Designing a nanobody against the toxin RelG

The target is toxin RelG from Flavisolibacter ginsenosidimutans: MYKVFVSEKVENEVKKIPIQYAKKIVEKINLLSENPRPYGNNKLSGFDNLYRIRVGIYRIIYTIEDEILTVEVVKVDHRNSAYK

The starting nanobody, with both chains numbered sequentially: EVQLAESGGGLVEPGGSLRLSCAASGRTFGSFTFGWGRQAPGKQRELVATIFPNGLTLYVDSVKGRFTISRDNAKNTVYLQMNSLKPEDTAVYYCNASRPTASGDDYDSWGQGTQVTVSS

Folding the sequences together gives this model.
Amino acid sequence: MYKVFVSEKVENEVKKIPIQYAKKIVEKINLLSENPRPYGNNKLSGFDNLYRIRVGIYRIIYTIEDEILTVEVVKVDHRNSAYK
Amino acid sequence: EVQLAESGGGLVEPGGSLRLSCAASGRTFGSFTFGWGRQAPGKQRELVATIFPNGLTLYVDSVKGRFTISRDNAKNTVYLQMNSLKPEDTAVYYCNASRPTASGDDYDSWGQGTQVTVSS
């Protein structure tokens, strides 16, 4: 079982997301404690231990440290053009 | 499978309060995410509050500061405390239970609903 860390910055970003997507994002983050490499995960090339999973138009970027059974959620990101 | 039974709806004046209850039956109450959705006449059902197994809560902006979701694992019950009620809160309120699966086939279950009417 992995320990999952989510920074206050990431928590605040998730709370700005519409609740129907934010709920799914939080559920997927919580599953990482049982399986840090769920179906549909992508390891990002060029980075050590950096992974991505998708929830609709949102992406969860996280690290895995297997030796200490730790996951850190680095970023939740989306393609919403309103940011531009 | 989880079965959900809502209660506590009724008619209330603007500014009033109601507390909705959702009795959940089944063996895995502690592992579910619970929520409350509402459906006004002619509108799609919208999720308004969510509570996760670890106690984290999420709310839609229109109810923040007025509604509070809570869970009592000893009683297998989820609550929605609704304060400062407005006519636009009028809807059938549904309890929701969900649990993601590793395969991506998320479990979702909804109750039968309880009517909340806010009218002068």
């Amino acid at each position: 079982m992995y320990k999952v860390f989510v920074s206050e910055k990431v928590e605040n970003e998730v709370k700005k997301i519409p609740i129907q997507y934010a709920k799914k994002i939080v559920e997927k983050i919580n599953l990482l404690s049982e399986n840090p490499r769920p179906y549909g995960n992508n390891k990002l090339s060029g980075f050590d231990n950096l992974y991505r999973i998708r929830v609709g138009i949102y992406r969860i970027i996280y690290t895995i440290e297997d030796e200490i059974l730790t996951v850190e959620v680095v970023k939740v990101d989306h393609r919403n053009s309103a940011y531009k | 499978e989880v079965q959900l039974a809502e209660s506590g709806g009724g008619l209330v004046e603007p500014g009033g309060s109601l507390r909705l209850s959702c009795a959940a039956s089944g063996r895995t109450f502690g592992s579910f995410t619970f929520g409350w959705g509402r459906q006004a006449p002619g509108k799609q059902r919208e999720l308004v509050a969510t509570i996760f197994p670890n106690g984290l809560t999420l709310y839609v902006d229109s109810v923040k500061g007025r509604f509070t979701i809570s869970r009592d694992n000893a009683k297998n019950t989820v609550y929605l405390q609704m304060n400062s009620l407005k006519p636009e809160d009028t809807a059938v309120y549904y309890c929701n239970a969900s649990r993601p699966t590793a395969s991506g086939d998320d479990y979702d279950s909804w109750g039968q609903g309880t009517q909340v009417t806010v009218s002068s």

All structures and outcomes here come from a prediction model rather than measurement, and real binding may differ.

What does Y59F/S98H do to the starting design, our first baseline? The nanobody's Y59, in CDR2, grazes target I19, while S98, in CDR3, hydrogen-bonds to target K23 and E27.

Prediction: The candidate outperforms in silico and becomes the baseline. H98 keeps the bond to E27 and packs against K23. Binder L58 gains contact with target K15 and K23, and binder K64 bonds to the K15 backbone, though binder D106 loses its salt bridge to target K28. Closer seating may explain the gain, but neither swap can take sole credit.

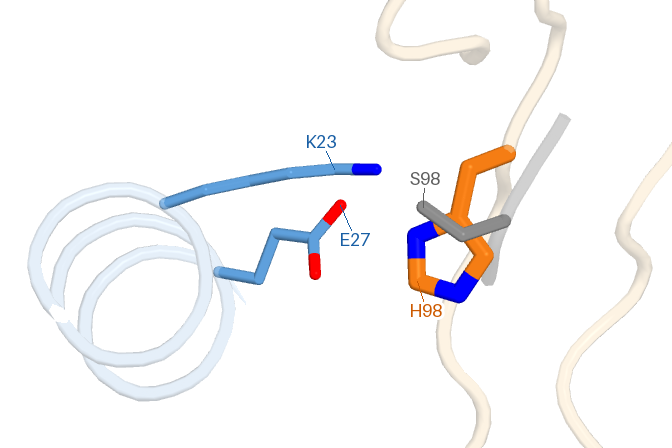
S98H beside target K23 and E27, with the old side chain gray, the new one orange and target residues blue. Only one of the repeated predictions is pictured each time, with dashes for its possible hydrogen bonds; the discussion ignores those that don't recur across predictions.

How about T50Q/F52Y/A102I? In CDR2, T50 rests on target K23, and F52 covers K23, V26 and E27 along one helix. A102, in CDR3, just brushes target L31.

Prediction: It ranks far worse. I102 reaches target E34 and Q50 still meets K23, but Y52 holds only V26. Binder L58, N96 and H98 all lose their hold on K23, so the larger side chains may be disturbing the fit around that lysine.

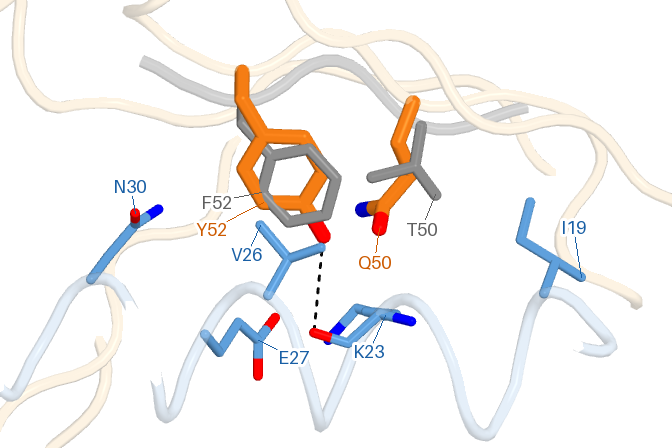
F52Y and T50Q with target I19, K23, V26, E27 and N30.

Suppose we try F59V/T101E/A102V instead? F59 lies at the edge of target I19, and T101 and A102 only skim target L31.

Prediction: This one comes out behind. E101 finds no stable partner, and the valines make only glancing contacts. Binder L58 leaves target K23, and binder K64 loses its bond to K15. Perhaps the ring at 59 helps position these neighbors.

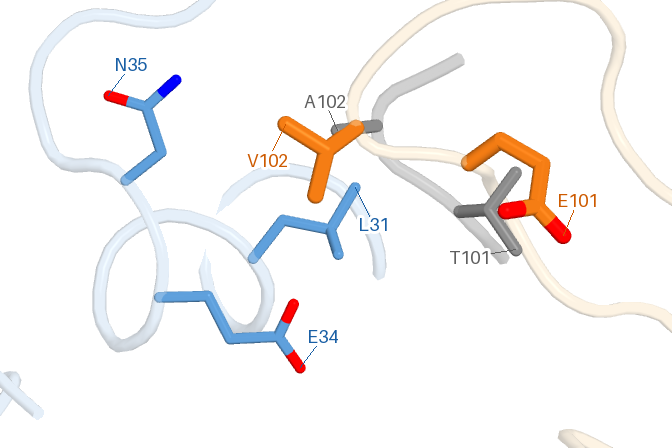
A102V and T101E near target L31, E34 and N35.

What follows from T57I/F59D, both in CDR2? T57 makes marginal contact with target K15, as F59 does with I19.

Prediction: The pair is expected to hurt. Both new residues remain peripheral, yet the same L58 and K64 contacts vanish from the binder. Two different replacements of F59 now share that loss, which supports a structural role for the ring without isolating it.

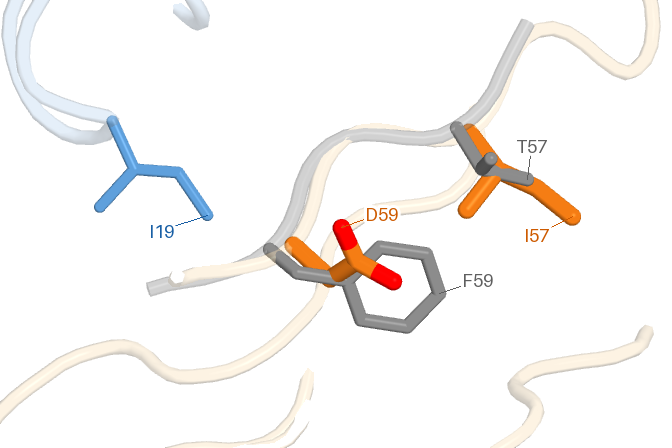
T57I and F59D near target I19.

Where does T57D/N96Y take us? T57 grazes target K15, and N96, in CDR3, hydrogen-bonds to target K23.

Prediction: The candidate underperforms badly in silico, and the model cannot place it reliably. Tyrosine may be too large for the asparagine's spot beside the lysine, although the new charge at 57 could also contribute.

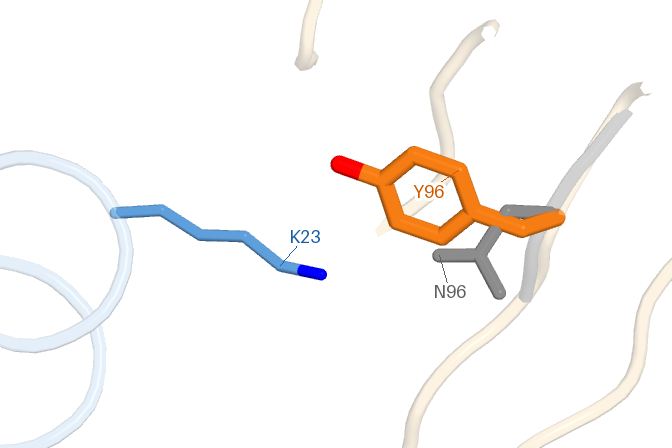
N96Y, superimposed on the baseline's pose, with target K23.

And T57S/L58D? T57 is again the marginal neighbor of target K15, while L58 packs against target K15, I19, A22 and K23.

Prediction: These swaps are computed to be strongly unfavorable. D58 merely brushes I19, and S57 has no lasting contact. Binder T33 and L47 pick up packing on K23, but L56 leaves target V26 and K64 loses its backbone bond. Despite the nearby lysines, this patch probably wants a hydrophobic partner, since it presents isoleucine, alanine and the lysines' carbon stems.

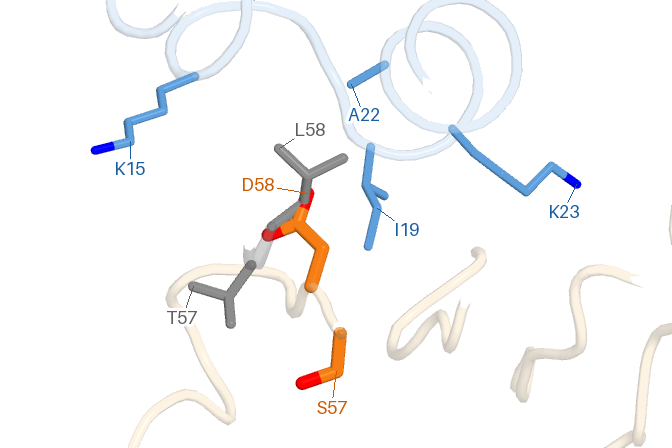
L58D and T57S with target K15, I19, A22 and K23.

What should we expect from T50W/T57V? T50 sits against target K23, and T57 lies at the fringe of K15.

Prediction: It falls far behind, with no dependable binding geometry. Valine is about the size of threonine, so the likelier culprit is the large tryptophan crowding K23.

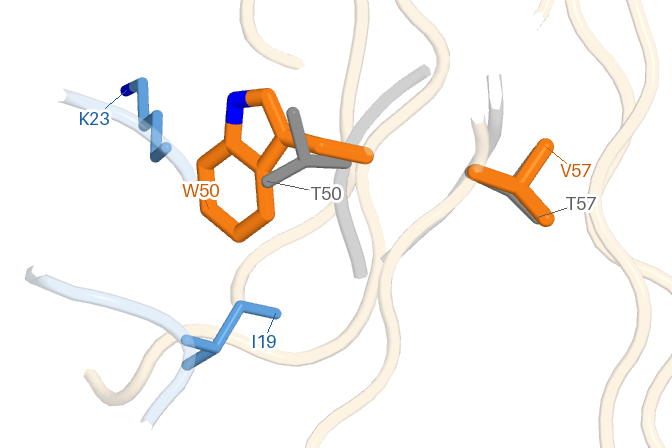
T50W and T57V with target I19 and K23.

How does T50E/T101S compare? T50 packs on target K23, and T101 lightly touches L31.

Prediction: It ranks better, and both swaps enter the baseline. E50 forms a salt bridge with K23 and packs on both it and target I19, while framework residue L47 gains target Q20. S101 stays marginal. Glutamate, with a carboxylate for the lysine's tip and carbons for its stem, is the probable source of the gain.

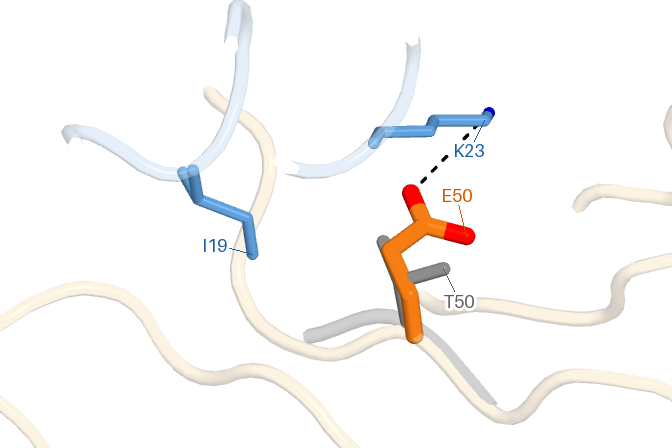
T50E with target I19 and K23.

What happens in CDR3 with H98S/D106N? H98 packs on target K23 and bonds to E27, whereas D106 has no consistent partner.

Prediction: The candidate ranks about the same, and the baseline stays. S98 bonds to K23, while binder T33 and F52 lose their contacts with E27. Those losses do not explain a tie. Either histidine matters little here, or removing the charge at 106 compensates.

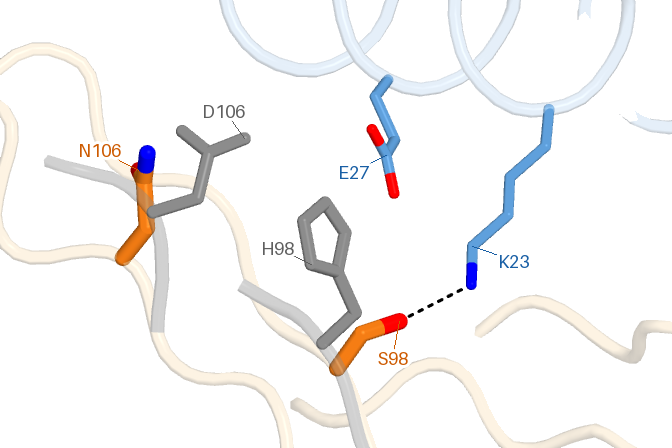
H98S and D106N with target K23 and E27.

Now what of F52M/H98S/P100I? F52 spans target K23, V26 and E27, H98 engages K23 and E27, and P100, in CDR3, rests on E27 and L31.

Prediction: The trio underperforms in silico. I100 keeps the proline's partners and S98 bonds to both K23 and E27, but M52 misses K23 and binder T33 loses its bond to E27. A flexible methionine may cover the helix less well than a flat ring, and losing proline may loosen the loop.

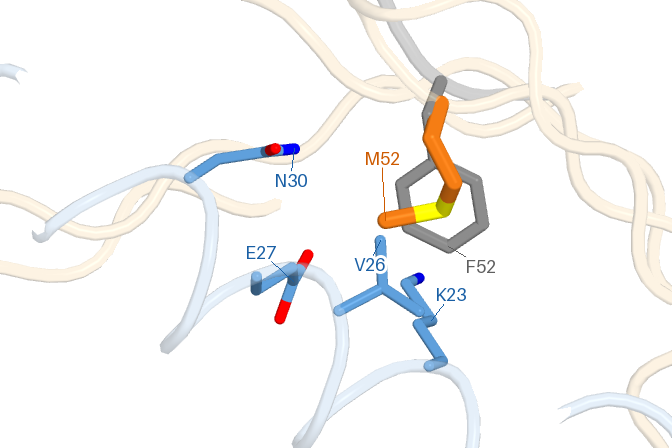
F52M with target K23, V26, E27 and N30.

Which way does E50V/L56H/P100Y go? E50 pairs with target K23 and touches I19. L56, in CDR2, packs on target E11 and V26, and P100 on E27 and L31.

Prediction: It ranks far worse, and its placement on the target is uncertain. The swaps remove a salt bridge, make a hydrophobic contact more polar and replace a rigid residue with a bulky one. Any of these could be responsible.

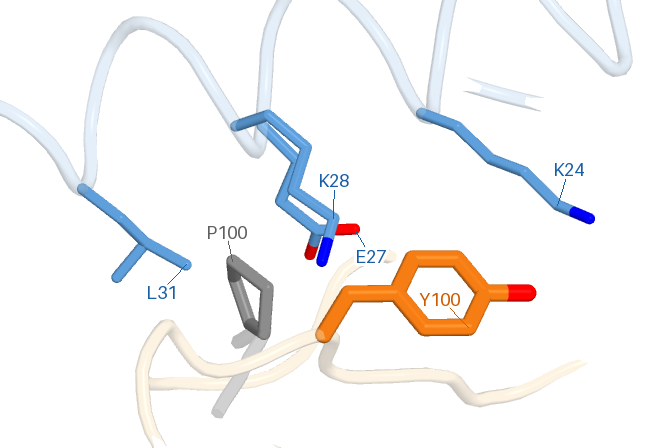
P100Y with target K24, E27, K28 and L31.

What would G30S/A102L change? G30, in CDR1, has no stable contact, and A102 only grazes target L31.

Prediction: The result is essentially level, so neither swap is kept. L102 packs on target L31 and N35, and S30 remains unengaged. Extra packing at the rim need not translate into stronger predicted binding.

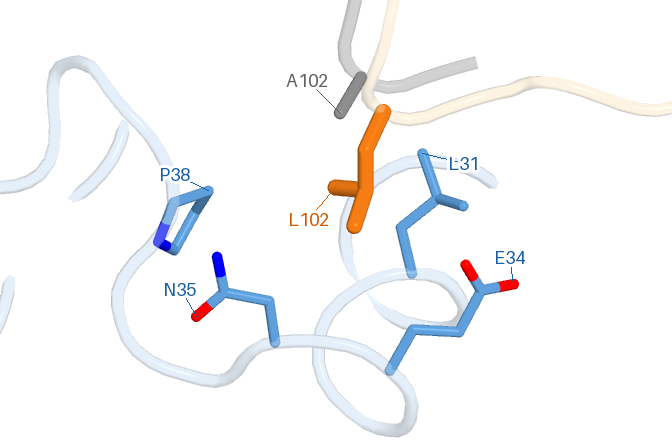
A102L with target L31, E34, N35 and P38.

How does T33N/F59I/S101I fare? T33, in CDR1, hydrogen-bonds to target E27, while F59 and S101 skim target I19 and L31, respectively.

Prediction: The combination is expected to hurt greatly, and no trustworthy complex emerges. Asparagine can donate a hydrogen bond, but its reach and shape may not suit E27. The ring at 59 is also gone, so the cause is unresolved.

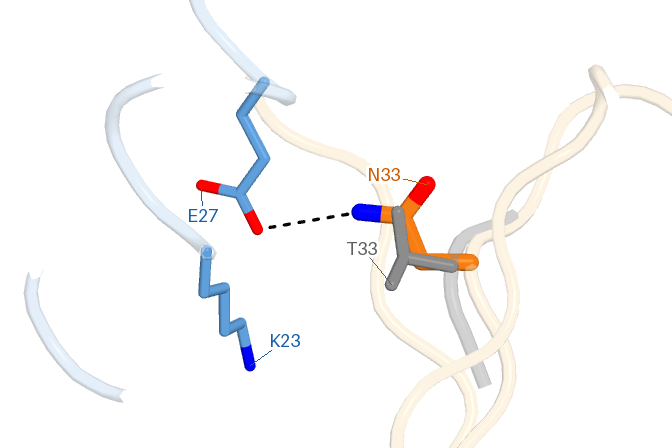
T33N with target K23 and E27.

What about E50Y/F52W/L56N, all in CDR2? E50 holds target I19 and K23, F52 lies across K23, V26 and E27, and L56 meets E11 and V26.

Prediction: This candidate comes out far behind, without a settled position on the target. Two enlarged side chains may crowd the helix, while the salt bridge is forfeited and a polar amide replaces the leucine beside V26.

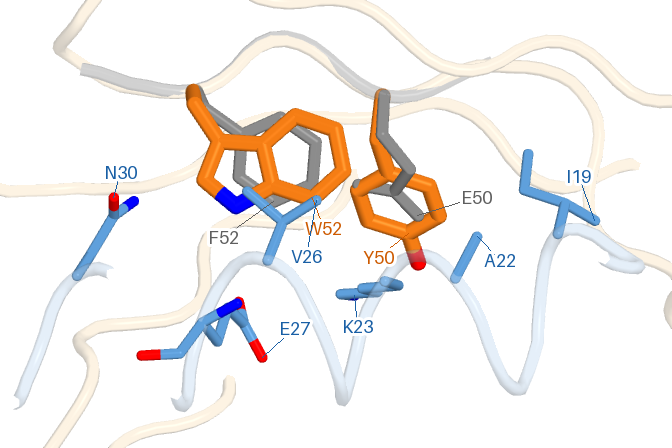
F52W and E50Y, superimposed on the baseline's pose, with target I19, A22, K23, V26, E27 and N30.

What do we get from N54K/L56M/A102L? N54, in CDR2, has no regular partner, L56 packs on target E11 and V26, and A102 brushes L31.

Prediction: The set is computed to be favorable and is carried forward. M56 adds target V14 and K15 to the leucine's contacts, L102 packs on L31 and N35, and K54 just reaches target V4. Since A102L brought no gain alongside G30S, the longer reach of methionine is the most plausible explanation, though unproven.

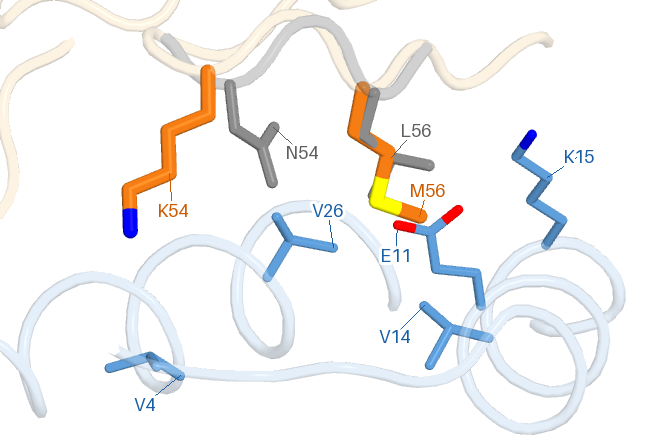
L56M and N54K with target V4, E11, V14, K15 and V26.

How does the new baseline respond to T33R/F52N/L58M? T33 bonds to target E27, F52 covers K23, V26 and E27, and L58 packs on K15, I19, A22 and K23.

Prediction: The candidate underperforms by a wide margin, and the model finds no convincing way to dock it. Arginine could in principle pair with E27, but it also brings bulk and positive charge near K23. Asparagine at 52 gives up a broad nonpolar surface as well.

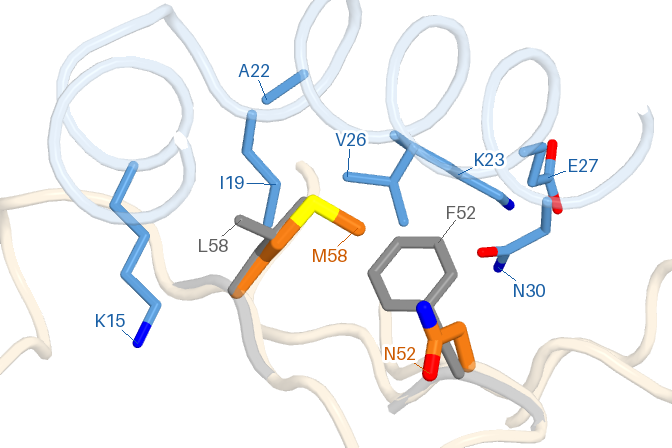
L58M and F52N, superimposed on the baseline's pose, with target K15, I19, A22, K23, V26, E27 and N30.

What is the effect of M56L/H98S? M56 touches target E11, V14, K15 and V26, and H98 packs on K23 and E27, bonding to the latter.

Prediction: It ranks worse. L56 gives up V14 and K15, S98 bonds only to K23, and binder T33 and F52 lose E27. H98S with D106N was neutral, which points toward methionine as the more important loss.

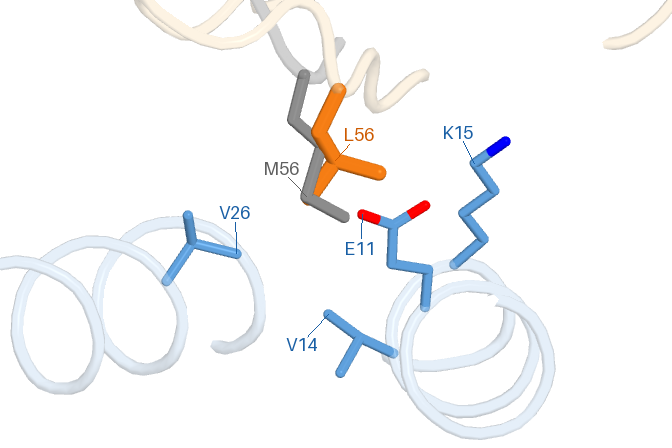
M56L with target E11, V14, K15 and V26.

Where would T57A/L58P land? T57 has little contact with target K15, and L58 lies against K15, I19, A22 and K23.

Prediction: Far behind the baseline, with no reliable bound arrangement. Proline is nonpolar, but it lacks leucine's reach and a backbone NH, so it may both uncover the patch and distort the binder's strand.

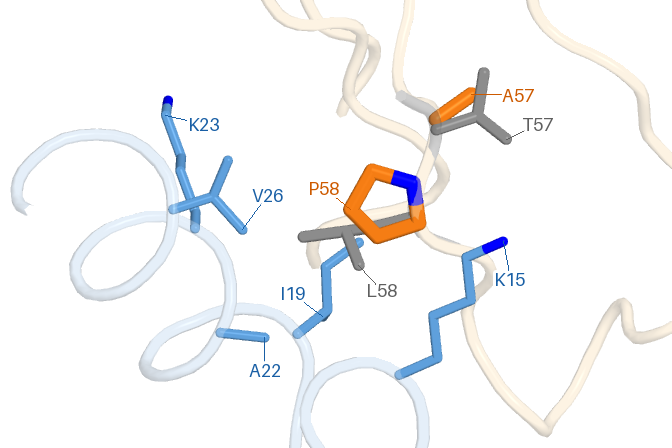
L58P and T57A, superimposed on the baseline's pose, with target K15, I19, A22, K23 and V26.

And what does E50T/P100L do? E50 packs on target I19 and K23 and salt-bridges the lysine, while P100 sits on E27 and L31.

Prediction: These swaps are computed to be unfavorable. L100 adds target K28, but T50 retains only packing on K23, and binder F52 slips off E27. The result fits a real contribution from the salt bridge in the model, though proline's loss may count too.

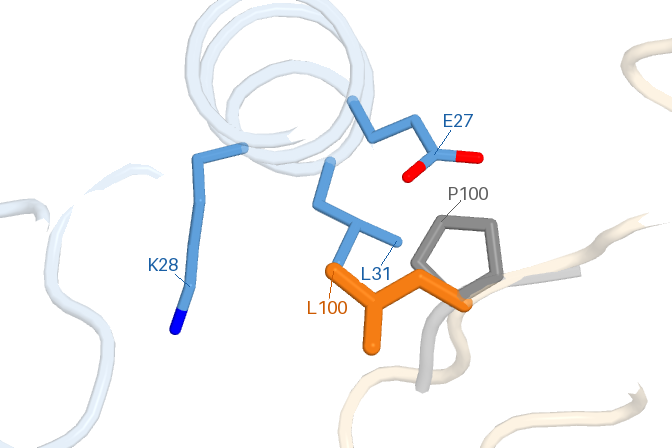
P100L with target E27, K28 and L31.

The best design overall carries T50E/N54K/L56M/Y59F/S98H/T101S/A102L. It ranks far better than the start, and its interface is predicted with confidence: EVQLAESGGGLVEPGGSLRLSCAASGRTFGSFTFGWGRQAPGKQRELVAEIFPKGMTLFVDSVKGRFTISRDNAKNTVYLQMNSLKPEDTAVYYCNAHRPSLSGDDYDSWGQGTQVTVSS

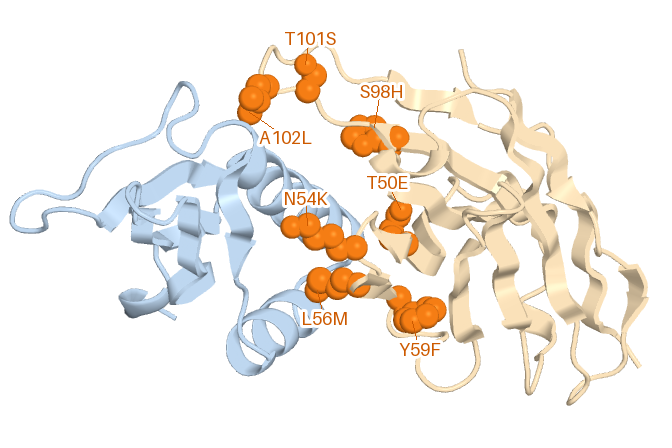
The final complex, with the target pale blue, the binder pale orange and side chains that differ from the start as orange spheres.

So what does RelG want from a binder? The predictions favor a close fit around target K23 and E27. The lysine takes a salt bridge from binder E50 and a hydrogen bond from N96, while the glutamate accepts hydrogen bonds from T33 and H98. Serine at 98 appears tolerable, at least together with D106N.

Around this polar center, the predictions favor nonpolar side chains of suitable shape: phenylalanine at 52 over target V26, methionine at 56 reaching V14 and K15, leucine at 58 on I19 and A22, and proline at 100 against L31. The binder's framework contributes too, with L47 and V60 on target I19 and K64 bonding to the K15 backbone. A ring at 59 may support these contacts, whereas packing from 102 seems optional.

The predictions disfavor bulky residues at 33, 50 and 96, replacing F52, losing the acid at 50, and aspartate or proline at 58. Because every candidate combines swaps, each of these preferences is an inference from the pattern.